# Mutations in a minibinder against a DUF469 domain-containing protein

The starting design was a 69-residue minibinder, modelled against a DUF469 domain-containing protein from the PVC group.

Target sequence: MKKRLRKKLHRVEFAVRGVSVRASFTRHLDSTEFDRFTDGFIEEAIEARALWFGGGGHPAKGWEGVIEPRTGDTTIRQEDLEWVRAWLRERTEVDSFEISEPWDLWYGKNPFDEEPQPEA

Starting design: PPIELSYEERVSIVKKIFSEAKSADEAREALEEFIDENNLTEDTIELLYAILRAIITVKKYSTFHFNKQ

Modelled complex:
Amino acid sequence: MKKRLRKKLHRVEFAVRGVSVRASFTRHLDSTEFDRFTDGFIEEAIEARALWFGGGGHPAKGWEGVIEPRTGDTTIRQEDLEWVRAWLRERTEVDSFEISEPWDLWYGKNPFDEEPQPEA
Amino acid sequence: PPIELSYEERVSIVKKIFSEAKSADEAREALEEFIDENNLTEDTIELLYAILRAIITVKKYSTFHFNKQ
Repeated sequence: MKKRLRKKLHRVEFAVRGVSVRASFTRHLDSTEFDRFTDGFIEEAIEARALWFGGGGHPAKGWEGVIEPRTGDTTIRQEDLEWVRAWLRERTEVDSFEISEPWDLWYGKNPFDEEPQPEA
Repeated sequence: PPIELSYEERVSIVKKIFSEAKSADEAREALEEFIDENNLTEDTIELLYAILRAIITVKKYSTFHFNKQ
């Protein structure tokens, strides 16, 4: 497959392998608290490692999103994942979190879609 | 010269495309058409795709946040 076609189709060196992340909280967060948590995550855990994140909250379901690698990388470095995990562990409002195995964000299936909802 | 979209413009465009699409494939095609019709910076194109990937992936989204770059 030619380089131009691989880039257009997001294959090989242009594939994006990211991870899904989800978290539950020790209590109900109002919308301001939820936004502040998410913005803090982006600034301190994600942008600090030159990663990309999109996601946030659902009032009934908790917090979920995707993390993408640095520009130029095809997957997320282990030291960056460890930084993200450490940030989440230090949050007193976080009851639990899960980071998925790497998956292809264009052609793969979100690993969390095949799992039952966490028990209340 | 190539156009760079603001954070708010990027999010708004992708949300509109997603809301009007009947499937993830249709949303991808619509975004490709938007990109082809506009002379956008490469960074803008990549950020638009990243936003779409996030919206397609997260099933229950009432409030989305993205990197502001």

The binder's third helix lay across the target's W52 and a loop carrying W103, L105 and W106, with binder R53 forming a salt bridge to target E68. The binder's C-terminal tail ran alongside a target strand, where T63, H65 and N67 made backbone hydrogen bonds to target G57, G55 and F53, respectively.

All structures and effects were derived from computer predictions, and none was measured. Each round mutated the best design so far, called the template, and was compared with it.

## Round 1: T57W

T57W was predicted to be very harmful. In helix 3, the threonine had rested against the target's V66, W103 and N110. The mutant could not be placed with confidence, but a bulky indole probably did not fit the space these residues enclosed.

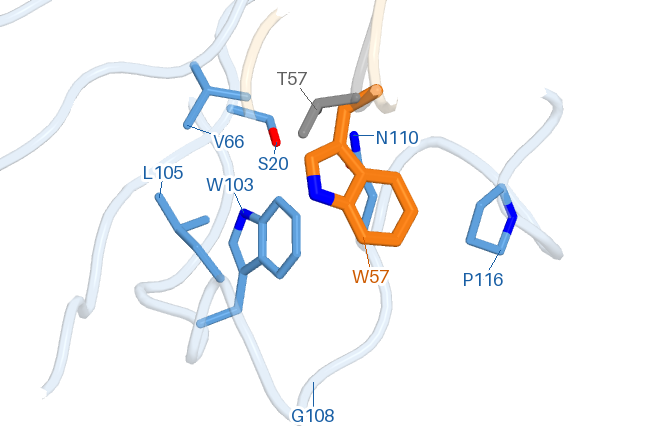
T57W near target V66, W103, L105 and N110, with the old side chain in gray, the new one in orange and target residues in blue. The close-ups each come from a single predicted structure, whose polar contacts are dashed; the text goes by what most predictions agree on, which may be fewer bonds.

## Round 2: N67L

Predicted affinity fell sharply with N67L in the tail. The asparagine had touched target E47 and W52 and hydrogen-bonded to the backbone of L51 and F53. No reliable complex emerged for leucine, whose side chain cannot make hydrogen bonds, suggesting that the amide helped anchor the tail.

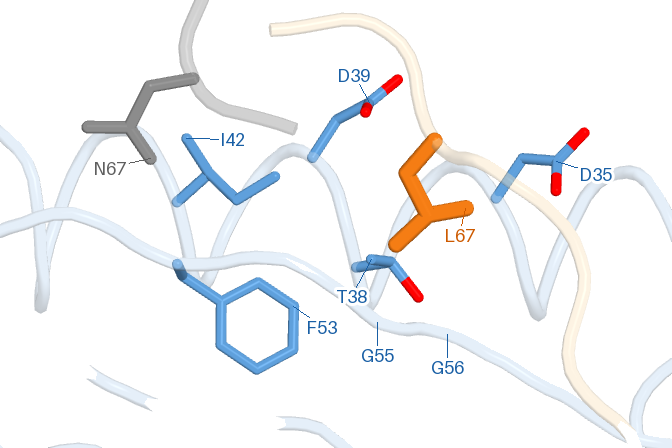
N67L laid onto the template's pose, near target I42, F53 and G55.

## Round 3: R53A

R53A brought a large fall in predicted affinity and left the binding mode uncertain. From helix 3, arginine had lain along target V16, L105 and W106 while pairing its charge with E68. Alanine offers neither the long aliphatic stem nor the charged tip, and both losses may have mattered.

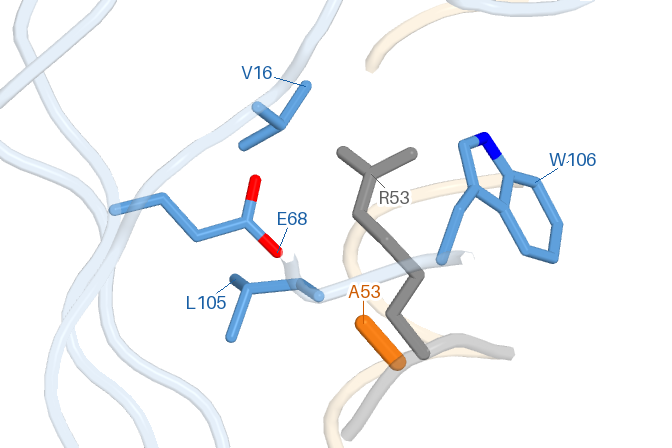
R53A laid onto the template's pose, with target V16, E68, L105 and W106.

## Round 4: V58L/F66N/N67Q

The combination V58L/F66N/N67Q was predicted to be highly harmful, and no dependable pose was found. V58, just past helix 3, had contacted target E64 and G65, while F66 had covered target W52 and G54. Removing that ring or lengthening the amide at 67 could have loosened the tail, but the three effects could not be separated.

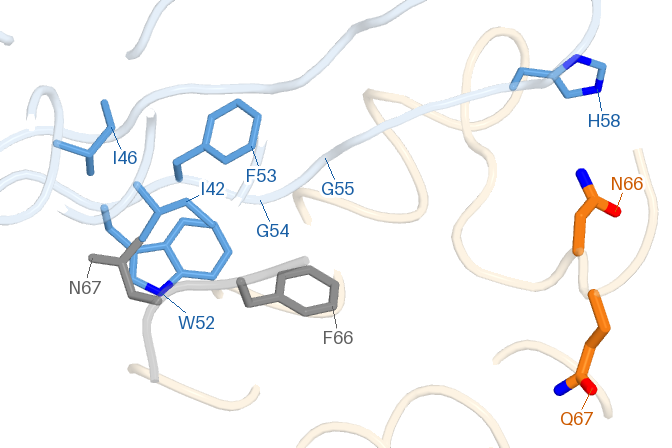
F66N and N67Q laid onto the template's pose, near target W52, F53 and G54.

## Round 5: T63Y

With T63Y, predicted affinity fell. Tyrosine lay against target G57 and H58, but this tail position lost its backbone hydrogen bond to G57. Binder H65 also left target D35 and met W63. The tail appeared to have shifted, although these changes did not establish the cause of the fall.

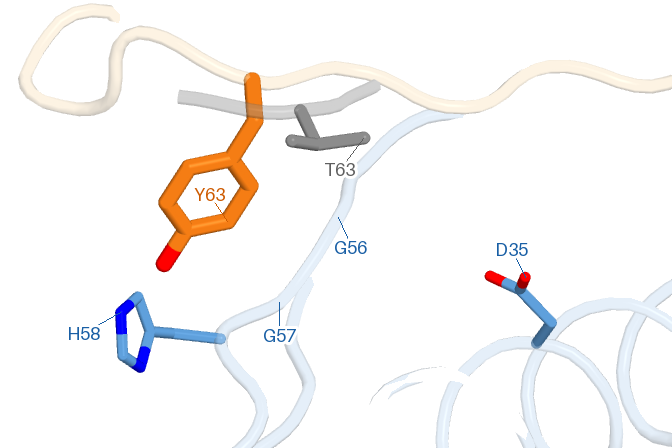
T63Y beside target G56, G57 and H58.

## Round 6: Y61D

Y61D was predicted to be helpful and entered the template. The tail tyrosine had only grazed target G57 and H58, and aspartate was similarly distant from target H58 and K61. Binder S62 gained contact with target G57. A negative charge near the target lysine may have suited the site, though no salt bridge formed.

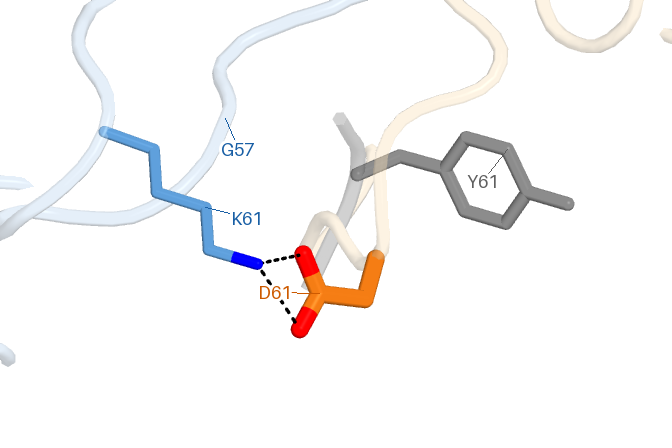
Y61D near target G57 and K61.

## Round 7: A54V

Predicted affinity dropped steeply with A54V in helix 3. Alanine had fitted against target W52 and G54. Valine touched only G54, and binder I51 also parted from W52. The branched side chain probably held the helix away from a strand that it needed to approach closely.

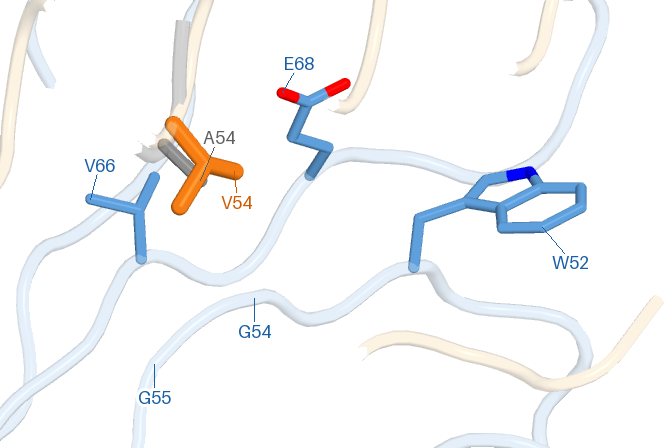
A54V facing target W52, G54 and V66.

## Round 8: E46A

E46A was predicted to be harmless, with no clear gain, and was not retained. Neither side chain at this helix 3 position made a persistent contact with the target, consistent with the neutral result. Elsewhere, binder V58 picked up target G65.

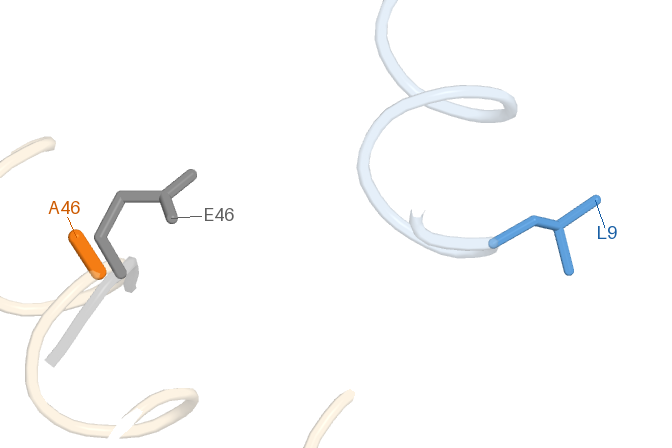
E46A with target L9.

## Round 9: F66M

F66M was predicted to be severely harmful. Methionine still reached target W52 from the tail but no longer covered G54, and binder I51 lost W52. New contacts, including a salt bridge from binder K59 to target D113, did not compensate. Glycine leaves a strand's backbone exposed, and a flat ring probably covered it better than a flexible chain.

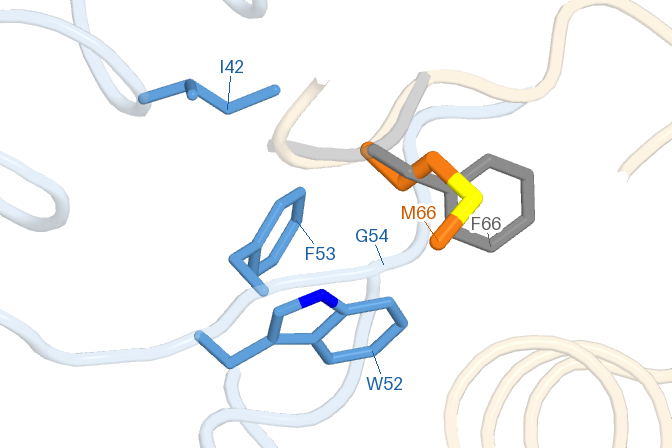
F66M beside target W52, F53 and G54.

## Round 10: T57Y/H65K/K68R

A large fall in predicted affinity followed T57Y/H65K/K68R, despite new polar contacts. Y57 left target V66 and hydrogen-bonded to L105 and N110. In the tail, K65 formed salt bridges with target D35 and D39, while R68 lost the backbone hydrogen bond that lysine had made to target E47. A large ring at 57 may have been costly, as in round 1, but no single mutation could be blamed.

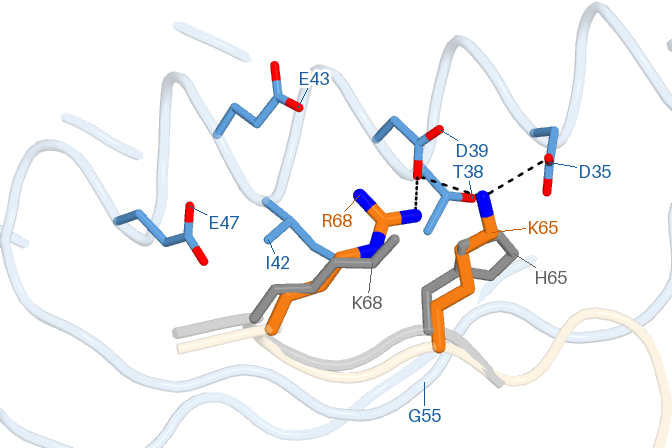
The H65K and K68R mutations from this round, near target D35, T38, D39 and E47.

## Round 11: Y49V

Y49V lowered predicted affinity substantially. The helix 3 tyrosine had spanned target H10 and W106, whereas valine touched L9 and W106. Binder E32 and E42 gained contacts with target L9 and K8, respectively. These apparently could not replace the broad aromatic surface, and valine is also less suited to a helix.

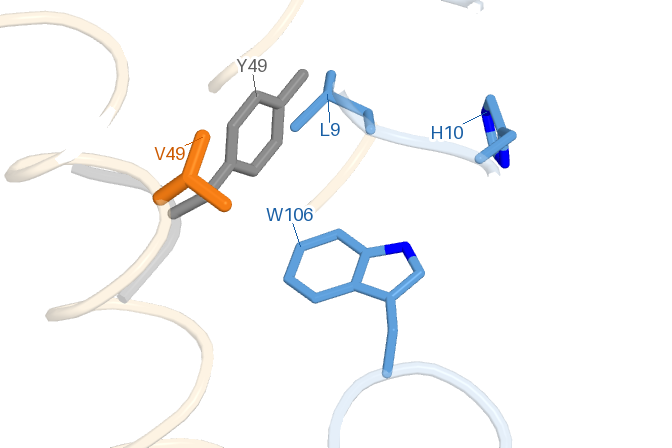
Y49V with target L9, H10 and W106.

## Round 12: T57N

Predicted affinity rose with T57N, which joined Y61D in the template. Asparagine gave up target V66 but kept W103, hydrogen-bonded to the backbone of L105, and bonded through its own backbone to N110. Binder I56 also reached target W106, while binder K60 lost a salt bridge to target E64. Tyrosine had made similar hydrogen bonds in round 10, so the advantage may have come from forming them with a compact side chain.

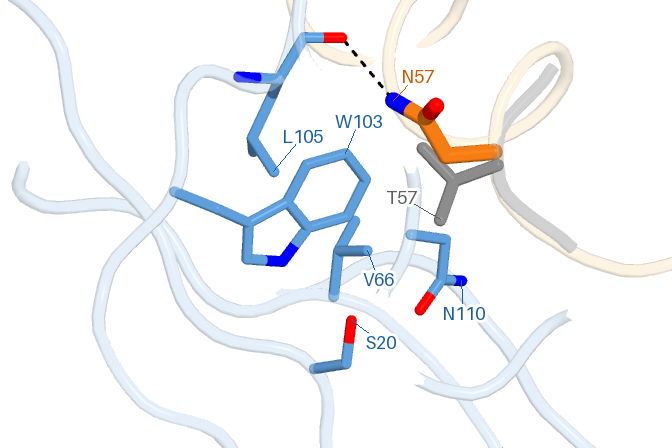
T57N among target V66, W103, L105 and N110.

## Round 13: R28P/T63S/Q69S

Together, R28P/T63S/Q69S were predicted to be harmful. In helix 2, proline touched target H10 in place of arginine's contacts with W106 and Y107. In the tail, S63 lost the backbone hydrogen bond to target G57, while S69 preserved the one to target R70. Leaving W106 or placing proline in a helix could explain the fall, but neither was tested alone.

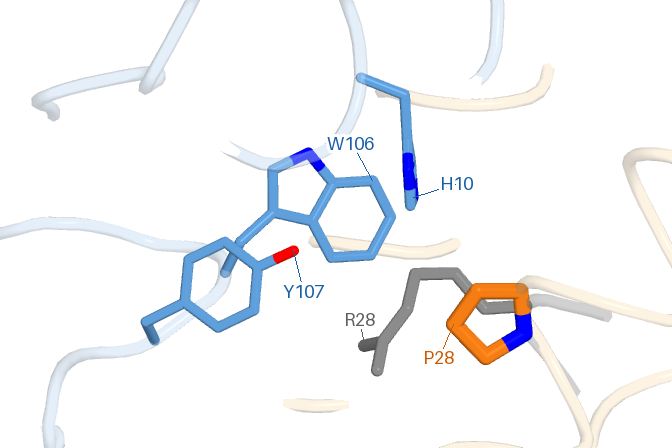
The R28P mutation from this round, near target H10, W106 and Y107.

## Round 14: L52K

L52K caused predicted affinity to fall. The helix 3 leucine had leaned on target W106, but lysine found no stable partner and the binder shifted. Binder R28 and I56 also left W106, and N57 left target W103. A charge in this hydrophobic patch probably unsettled the whole contact with the loop, which a new salt bridge from R28 to target D113 did not offset.

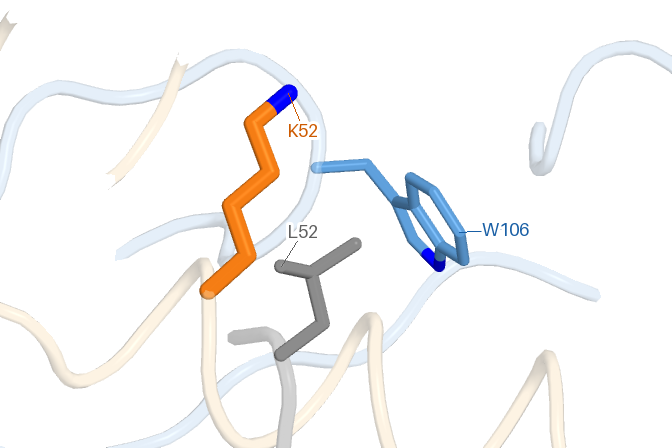
L52K beside target W106.

## Round 15: D36W

Predicted affinity was essentially unchanged by D36W, and the template kept its aspartate. That helix 2 residue had touched target K3 and formed a salt bridge with R6, whereas tryptophan made no lasting contact. The ion pair probably contributed little, as is common for solvent-exposed charges.

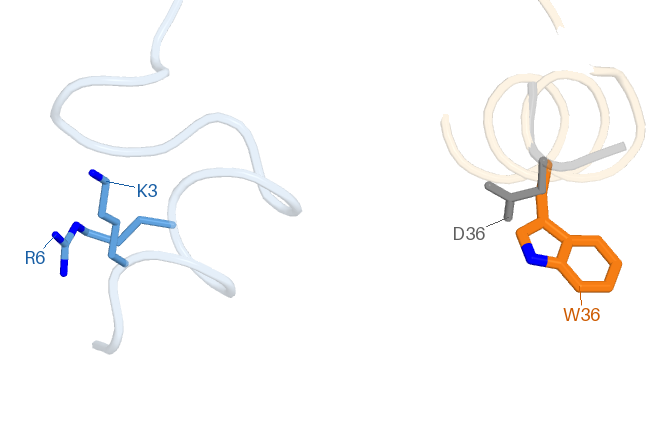
D36W near target K3 and R6.

## Round 16: E32D/I51A/D61Y

E32D/I51A/D61Y was predicted to be strongly harmful. Position 32 in helix 2 remained marginal to the interface. A51 in helix 3 still touched target W52, though with a smaller side chain, and Y61 lost the contact that aspartate had made with target P59. Reversing the round 6 mutation plausibly contributed, as could the loss of hydrophobic bulk at 51, but their shares were unresolved.

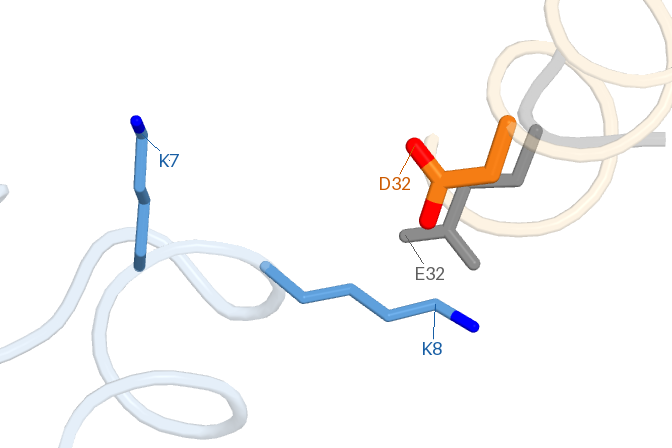
The E32D mutation from this round, near target K7 and K8.

## Round 17: L47Q/S62Y/T63F

L47Q/S62Y/T63F raised predicted affinity, and all three mutations were carried forward. Q47 in helix 3 settled against target W52, which leucine had only skimmed. In the tail, Y62 covered target G56 and G57 and hydrogen-bonded to E64, where serine had made little contact. F63 lost the backbone hydrogen bond to target G57, showing that this bond was dispensable here.

Binder D43 and K59 gained salt bridges to target R70 and D113, respectively, while binder A54 left target W52. The tyrosine's broad contact offered a plausible explanation for the rise, but credit could go only to the combination.

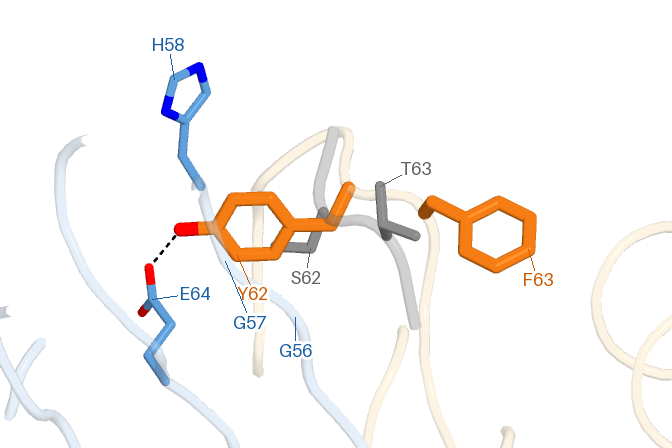
The S62Y and T63F mutations from this round, near target G56, G57, H58 and E64.

## Round 18: R28M

R28M in helix 2 proved harmless in the prediction but gave no advantage, so arginine stayed. Methionine maintained contact with target W106 without the hydrogen bond to Y107, and binder L52 slipped off W106. A long side chain reaching the tryptophan seemed sufficient at 28, with or without a charge.

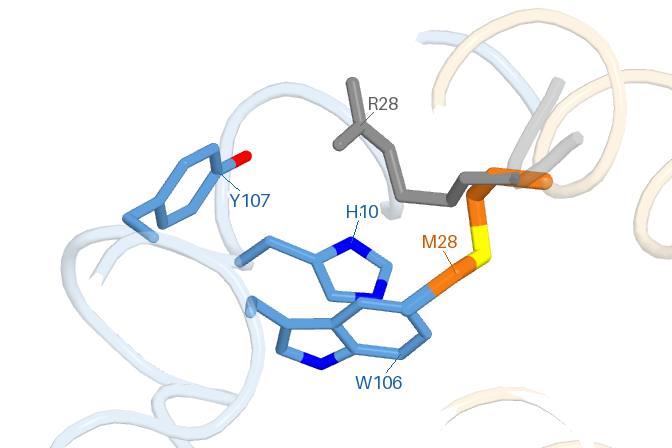
R28M with target H10, W106 and Y107.

## Round 19: K60P

Predicted affinity held steady with K60P, which was not adopted. Proline removed this tail position's salt bridge to target E64, and binder V58 and Y62 also lost E64. Meanwhile, binder D61 paired with target K61 and binder I56 regained target W106. These gains may have balanced the losses, or the E64 contacts may have mattered little.

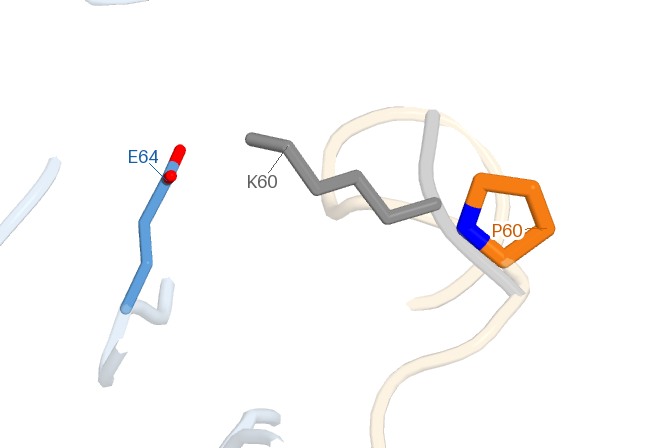
K60P beside target E64.

## The best design and what the target wants

The best design came from round 17 and carried L47Q/T57N/Y61D/S62Y/T63F. Its interface was modelled with confidence, and its predicted affinity was far above that of the starting design.

Final design: PPIELSYEERVSIVKKIFSEAKSADEAREALEEFIDENNLTEDTIEQLYAILRAIINVKKDYFFHFNKQ

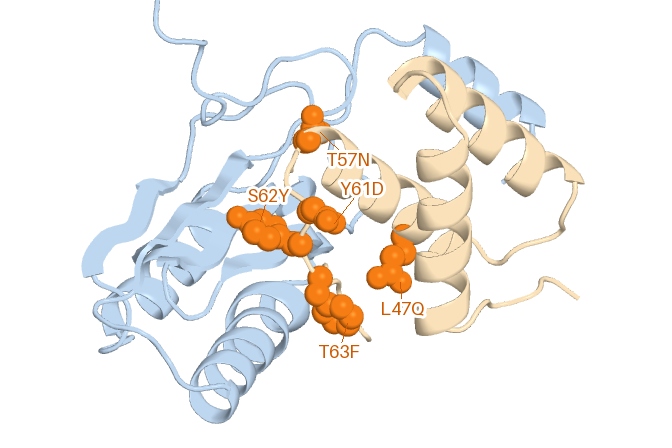
The final complex, with the target in pale blue, the binder in pale orange and side chains that differ from the start as orange spheres.

The predictions favored a helix fitted closely between the target's W52 strand and its W103–W106 loop. On the binder, this meant an aromatic residue at 49 and a hydrophobic one at 52 beside target W106, arginine at 53 reaching target E68, and a small residue at 54 over target G54. At 57, a compact amide that could bond to the backbone of target L105 was preferred.

Along the target strand, the predictions favored phenylalanine at binder position 66 and asparagine at 67, whose amide suited the exposed backbone. Aspartate was preferred to tyrosine at 61, and Q47, Y62 and F63 were supported as a set. The salt bridges from binder positions 36 and 60 appeared expendable, as did the charge at 28.

The mutations to avoid, by these predictions, were those that added bulk at 54 or a large ring at 57, put a lysine at 52, or removed the ring at 49 or 66, the arginine at 53 or the amide at 67. New salt bridges at the edges did not make up for a poorer modelled fit at these central positions.